The target is the regulatory protein NPR central domain-containing protein from Aegilops tauschii subsp. strangulata, possibly a single domain of it: LAPCHTCELCKQLAGMVEKASIEDVMKVLMASRKQDLHQLWNTCSHLVAKSGLPPEVLAKHLPLDVVAKIDDLRLKSSMSRRS

The starting binder is a nanobody, numbered sequentially along its chain: QVQLQESGGGSVQPGGSLTLSCAASGYSIRRLAIGWFRQAPGKENEGVAAIGAGNGEATYADSVKGRFTISRDNAKDTVYLRMNSLKPEDTAIYYCASGVDPSLRPEDYDYWGQGTQVTVSS

Computed backbone of the complex, before any changes:
Amino acid sequence: LAPCHTCELCKQLAGMVEKASIEDVMKVLMASRKQDLHQLWNTCSHLVAKSGLPPEVLAKHLPLDVVAKIDDLRLKSSMSRRS
Amino acid sequence: QVQLQESGGGSVQPGGSLTLSCAASGYSIRRLAIGWFRQAPGKENEGVAAIGAGNGEATYADSVKGRFTISRDNAKDTVYLRMNSLKPEDTAIYYCASGVDPSLRPEDYDYWGQGTQVTVSS
């Protein structure tokens, strides 16, 4: 059944992230989007955002729309603006 | 964001040995490739050794092959550069840096430590 396969994939991907290189975190980020795994997406996107990797480096590994989402995540933390 | 701090520098006579440490904080070093670089006065920043994330694959500049060994201890968030058979031309400030892939080119690295002095004098 499709839900059982999705649950098993999510468990495998989450296990991969625990000790993964930042490059592998970015691969899991892309897999989590494809499989609509929101918790894993959130975990991986924060790990990528916290790495501090500049957008030009991210663009070598991620589609530009994903890079923009990482930038938005970084902006939201700084956009607790007092305007 | 990762911060890197080098230690272990000092003065030795030619033929001596030193081990440098690169300690990471603020991000797990396991996720990052680490490179060692050196800069002598009046010279360009030179790649010495690099080690890949996770799997620990090592790369060396030709000038140090057989004399230097890079290794990592991910549980301690530390990368080491063991330097043997040191020569006066190895005198430099040594820096560690982190990035996505191991490389001997300084422009491929995003975060840099403060540096540690190594002096090899007769």

All structures and outcomes here are computed rather than measured, with effects on binding inferred from how well each predicted interface rates.

We begin with Y111->I in the binder's CDR3, where the tyrosine rests on target G52 and hydrogen bonds to its backbone. The variant ranks better than the start and becomes the reference, the design that we build on and compare against. Isoleucine still touches G52 but gives up the hydrogen bond, so a smaller hydrophobic side chain appears sufficient, though the contacts don't explain the gain.

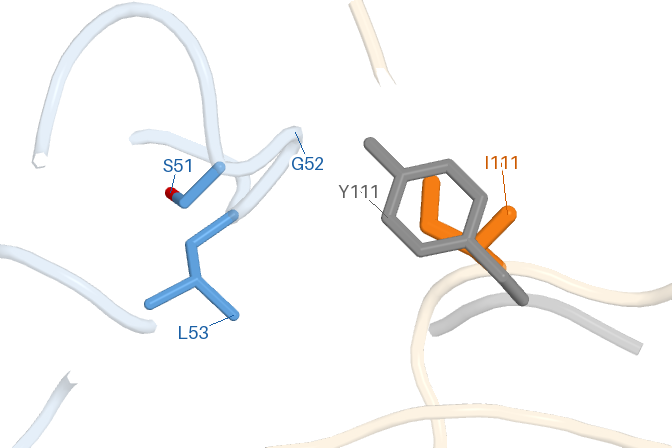
Y111->I beside target S51, G52 and L53, with the old side chain gray, the new one orange and target residues blue. Only one of the repeated predictions is pictured each time, with dashes for its possible hydrogen bonds; the text follows the consensus of the predictions, so the two can differ.

Next is D101->R/P102->S, also in CDR3. Binder D101 holds its negative charge close to target E23, while P102 has no lasting contact. This pair improves the ranking and is carried forward. R101 only grazes E23, and S102 stays clear of the target. The pose shifts: binder V2, Y27 and L32 gain contacts with target P54, G52 and I22 respectively, and Y27 leaves target L47 and K50. Relief of charge repulsion is a plausible reason, but the two mutations cannot be separated.

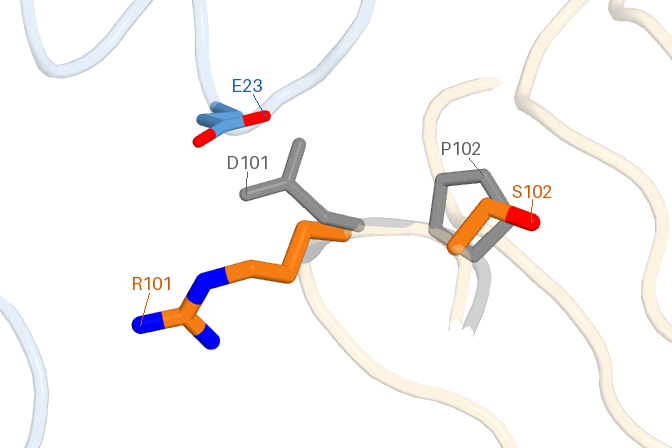
D101->R/P102->S near target E23, with the old binder laid onto the new pose.

R31->V/D110->S changes two loops at once. In CDR1, R31 hydrogen bonds to the backbone of target V17, E18 and A20 and lies against S21, I22 and L47. In CDR3, D110 touches target V57, forms a salt bridge with K60 and hydrogen bonds to H61. The variant ranks far worse. It cannot be placed reliably on the target, perhaps because two sets of polar contacts disappear together.

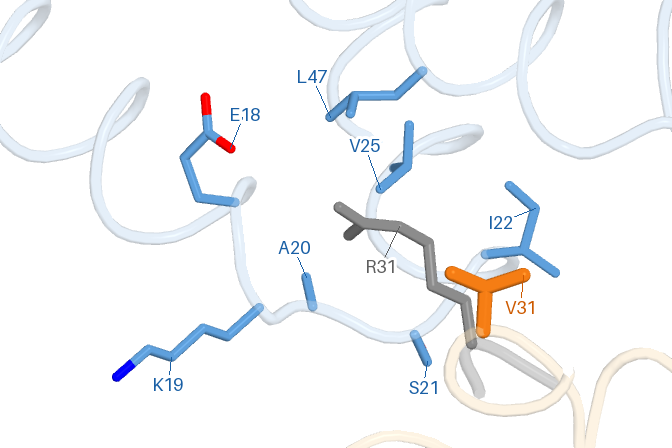
R31->V laid onto the earlier pose, among target residues including E18, A20, I22 and L47.

G26->E/Y27->H alters neighbors in CDR1, where G26 brushes target G52 and Y27 lies on G52 and L53. The ranking is essentially unchanged, and the reference stays. E26 finds no steady partner, while H27 rests on target S51 and G52. The binder's N-terminus rearranges its contacts, and D110 loses its bond to target H61. The histidine ring may be a passable substitute for tyrosine.

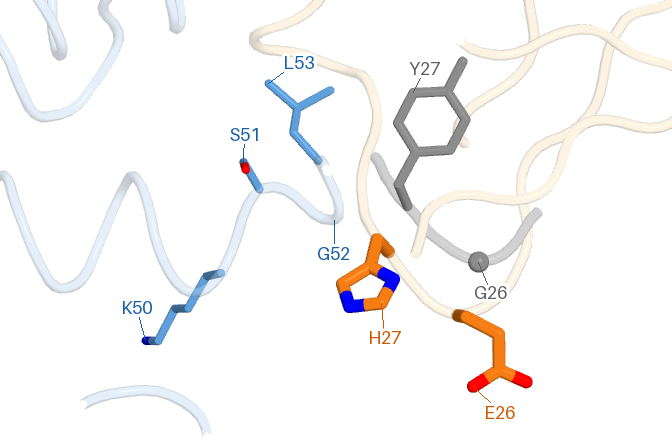
G26->E/Y27->H beside target K50, S51, G52 and L53.

Y27->Q replaces that same ring on target G52 and L53 with a flexible amide. This one ranks worse. Glutamine touches target K50, S51 and G52 and hydrogen bonds to the K50 backbone, but misses L53. Binder V2 also leaves target P54, and D110 loses its bond to target H61. The new hydrogen bond apparently does not make up for the ring.

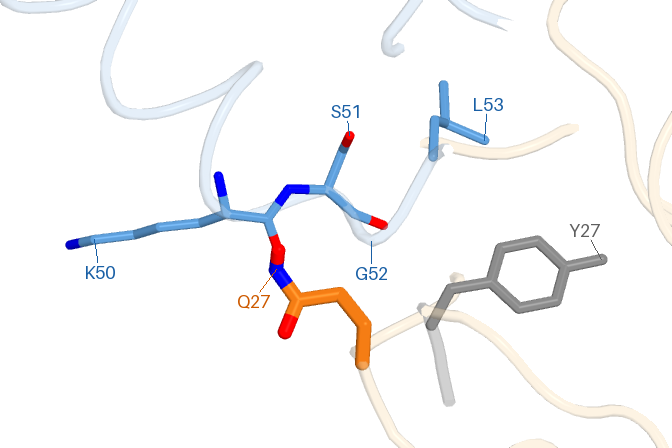
Y27->Q with the target stretch from K50 to L53.

R31->G removes the CDR1 side chain that reaches the backbone of target V17, E18 and A20. The result is a far worse ranking. Glycine keeps only the position's main-chain hydrogen bond with target I22, the pose shifts, and binder D110 loses its salt bridge to target K60. Arginine probably acts as an anchor, since its positive, hydrogen-donating tip suits the backbone carbonyls exposed where a helix ends.

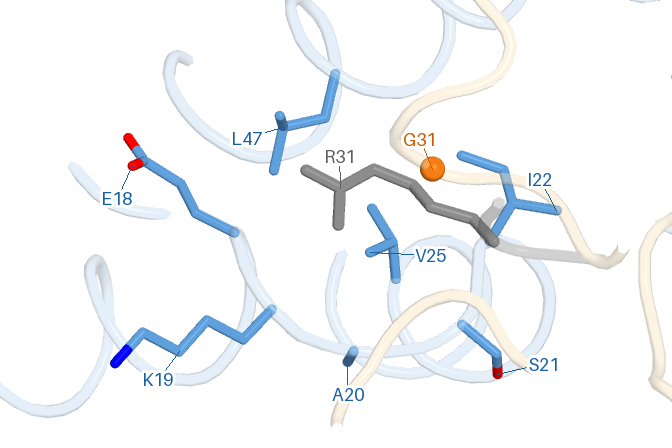
R31->G with target E18 through I22, V25 and L47.

In R31->V/V100->T, the same arginine changes along with CDR3's V100, which touches target I22, M26 and H61. The pair ranks far worse than the reference. V31 holds on to target I22 and L47 but cannot make arginine's side-chain hydrogen bonds, and T100 meets target I22, E23 and L53. In the shifted pose, binder D110 lets go of target K60 and H61. Losing arginine could account for this, although threonine's share is unknown.

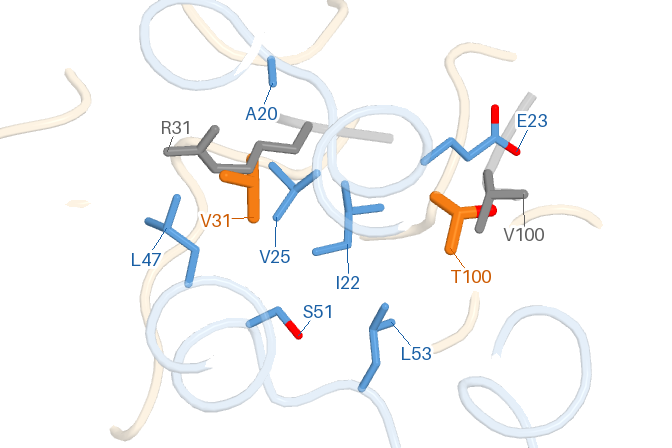
R31->V/V100->T among target residues including I22, E23, L47 and L53.

I34->L/N55->G changes one residue in CDR1 and one in CDR2, neither in steady contact with the target. The variant ranks better and becomes the new reference. L34 and G55 also stay off the target, and binder V100 loses its contact with target M26. The contacts don't explain the improvement; either mutation might help the loops settle into a suitable shape.

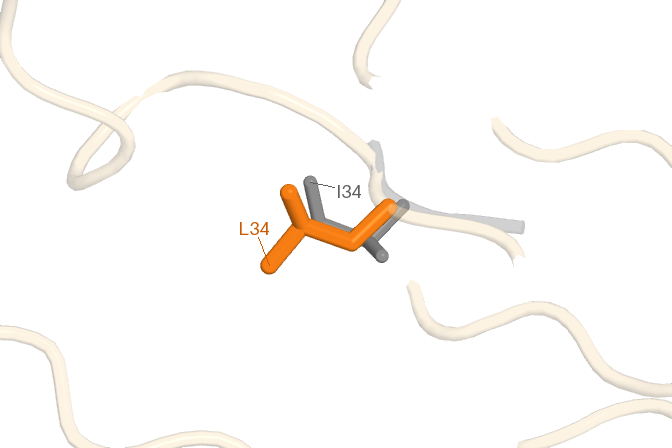
I34->L, with no target residue close enough to be drawn.

R101->D/I111->Y restores two starting residues in CDR3. In the current reference, R101 lies against target E23 and forms a salt bridge with it, while I111 touches target V57. Going back ranks far worse, and the prediction settles on no dependable pose. An acid beside E23 would be expected to bring back repulsion, though the bulkier tyrosine may contribute too.

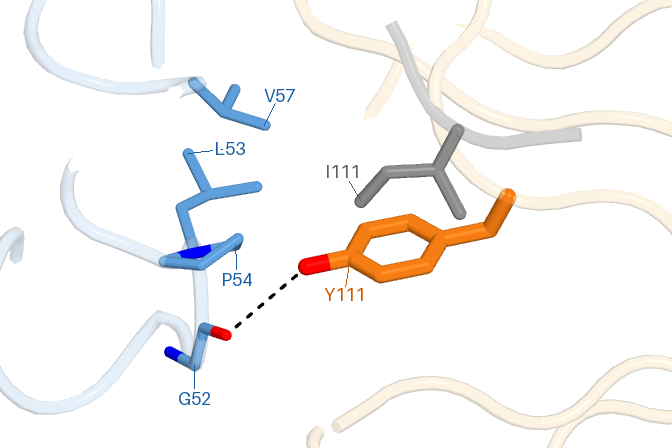
I111->Y near target G52, L53, P54 and V57.

R31->F/L32->F puts two aromatic rings in CDR1, replacing the arginine that bonds to the target backbone and a leucine lying on target I22 and L53. It ranks far worse. F31 retains target I22 and L47 but has no side-chain hydrogen bonds. F32 touches target I22, S51 and L53, while binder Y27 loses its packing and S28 its main-chain bond with target S51. Both missing bonds and crowding could be involved.

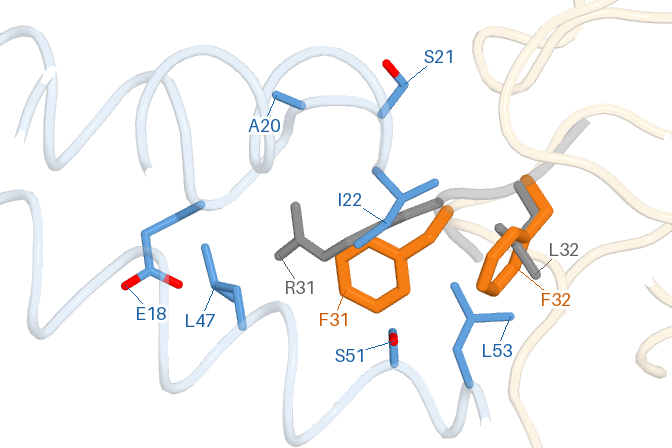
R31->F/L32->F among target residues including E18, I22, L47 and L53.

Y27->W enlarges the CDR1 ring that sits on target G52 and L53. The ranking comes out far worse. Tryptophan keeps only G52, and binder V2 and S28 lose their contacts with target P54 and S51. Being aromatic is evidently not enough, and the double ring may be too large to lie against this target loop without disturbing its neighbors.

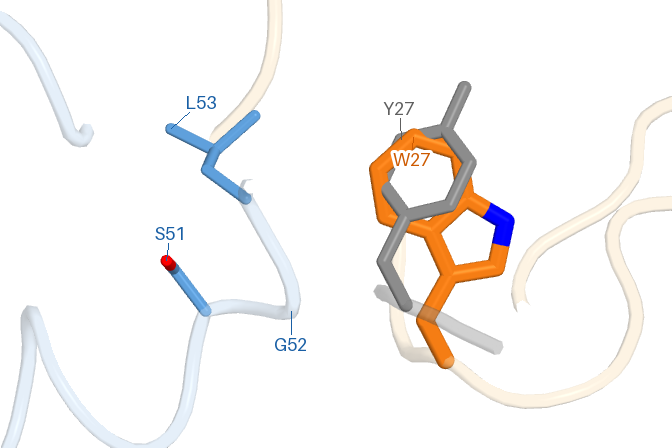
Y27->W beside target S51, G52 and L53.

With Y27->I/L32->I, isoleucine replaces both the binder tyrosine on target G52 and L53 and the leucine on target I22 and L53. This variant ranks far worse. I27 keeps both partners, but I32 only skims its own, and binder S28 loses its bond to target S51. Branching nearer the backbone may spoil the fit at 32, though the loss of the ring at 27 could matter as much.

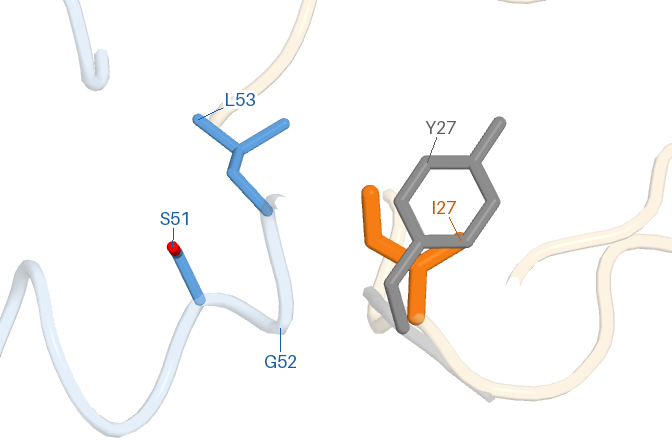
Y27->I against target S51, G52 and L53.

Y27->D/D110->T adds an acid to CDR1 and removes one from CDR3. Y27 covers target G52 and L53, and D110 engages target V57, K60 and H61. Together the mutations rank far worse, leaving no trustworthy pose to inspect. A charge is probably ill suited to the ring's nonpolar contacts, and threonine cannot form a salt bridge with K60.

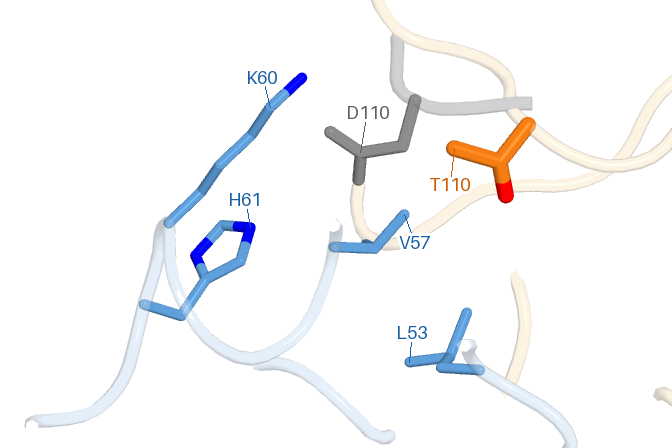
D110->T near target L53, V57, K60 and H61.

R101->K/D110->E keeps both CDR3 charges, which pair with target E23 and K60 respectively. The variant ranks far worse than the reference. K101 preserves the salt bridge to E23, whereas E110 lies on target L53 and V57 without bonding to K60 or H61. Binder Y27, S28 and I111 each lose a contact as well. This suggests that aspartate's shorter reach matters, although lysine is not tested alone.

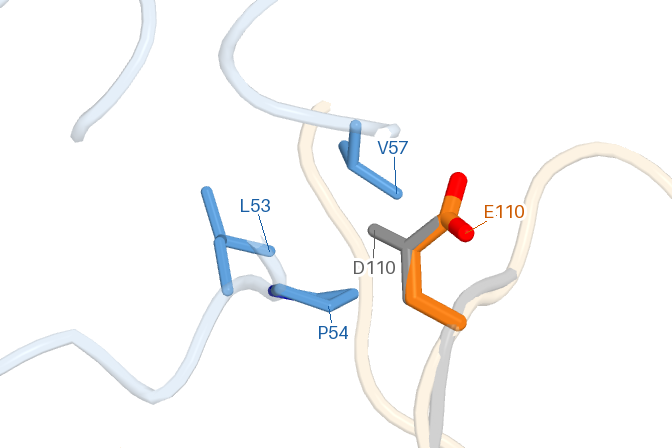
D110->E near target L53, P54 and V57, with the old binder laid onto the new pose.

A33->N changes a CDR1 alanine that has no regular contact with the target. It ranks worse. Asparagine makes no steady contact either, yet binder R101 loses its salt bridge with target E23 and I111 leaves target V57, while V100 regains target M26. The larger side chain may act indirectly by nudging CDR3.

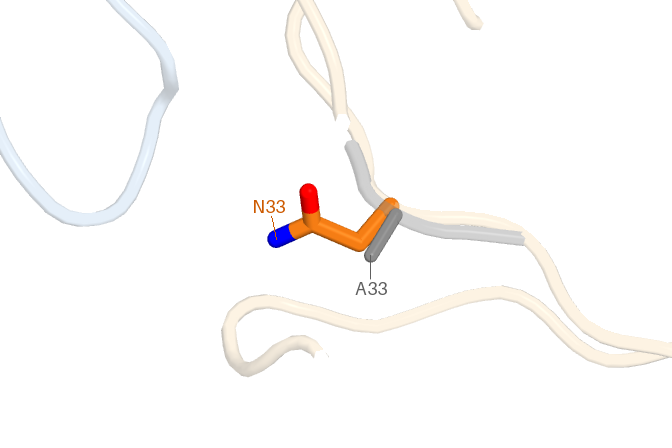
A33->N, with no target residue near enough to show.

Y27->R places a long, positive side chain where the binder's ring meets target G52 and L53. A far worse ranking follows. Arginine touches G52 and hydrogen bonds to the backbone of target K50, but L53 is lost, as are the links from binder V2, S28 and D110 to target P54, S51 and H61. As with glutamine, reaching K50 seems a poor trade for the ring's fit.

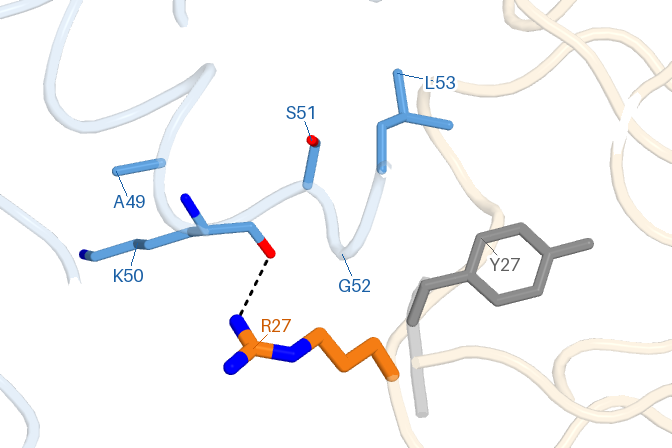
Y27->R with target A49 through L53.

V100->K introduces a charge in CDR3, where valine now touches target I22, E23 and H61. The variant ranks about level with the reference and is not adopted. Lysine keeps E23 and H61 and gives up I22, with no salt bridge appearing. The position seems tolerant, perhaps because lysine's hydrocarbon stem supplies some of the same packing.

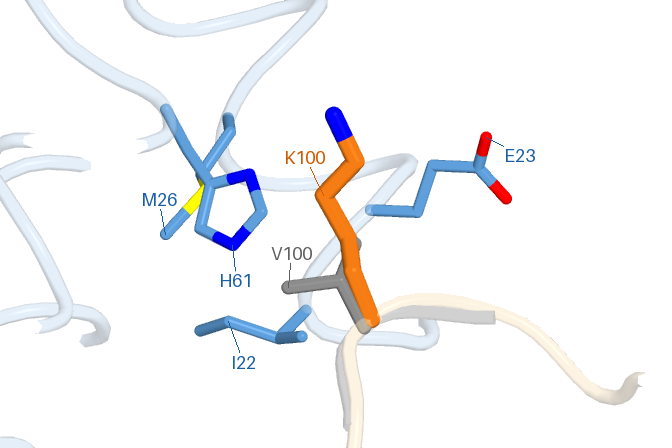
V100->K among target I22, E23, M26 and H61.

R31->F, on its own, exchanges the CDR1 arginine bonded to target V17, E18 and A20 for a nonpolar ring. This ranks far worse. Phenylalanine still rests on target I22 and L47 and keeps the main-chain bond to I22, but the side-chain hydrogen bonds are gone. Binder V100 and I111 also slip off target E23 and V57. Bulk alone apparently cannot replace arginine's polar tip.

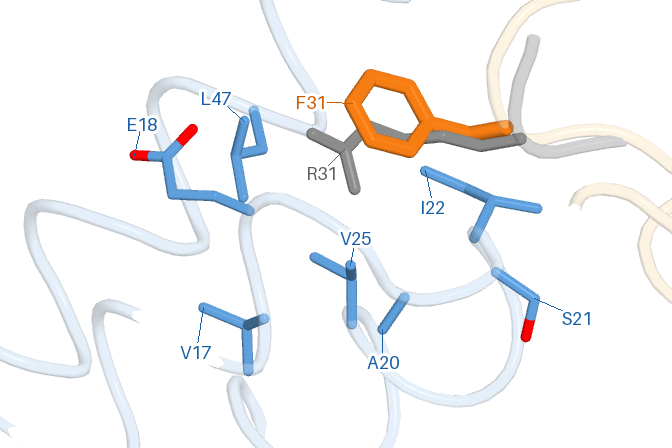
R31->F among target residues including V17, E18, A20, I22 and L47.

The best design overall carries I34->L/N55->G/D101->R/P102->S/Y111->I. It ranks far better than the start, and its predicted interface is moderately confident.

Its sequence is: QVQLQESGGGSVQPGGSLTLSCAASGYSIRRLALGWFRQAPGKENEGVAAIGAGGGEATYADSVKGRFTISRDNAKDTVYLRMNSLKPEDTAIYYCASGVRSSLRPEDYDIWGQGTQVTVSS

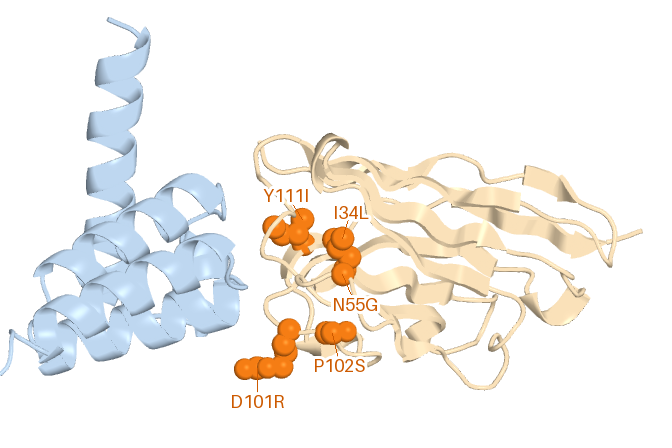
The whole final complex, with the target pale blue, the binder pale orange and side chains that differ from the start as orange spheres.

So what does this target want from a binder? In CDR1, the predictions favor arginine at 31, hydrogen bonding to the backbone of target V17, E18 and A20 while lying against I22 and L47. They favor a medium-sized ring at 27, with tyrosine over target G52 and L53 and histidine a possible alternative. Leucine at 32 spans target I22 and L53, though its replacements are tested only in pairs.

In CDR3, the favored arrangement has arginine at 101 facing target E23, aspartate at 110 meeting target K60 and H61, and isoleucine at 111 on target V57. Binder position 100 accepts valine or lysine. Away from the contacts, L34 and G55 help as a pair, and alanine is preferred to asparagine at 33.

For predicted binding, avoid replacing binder R31 with glycine or a hydrophobic residue, and avoid oversized, charged or flexible polar side chains at 27. The paired mutations also caution against an acid at 101 and against changing D110, even to glutamate.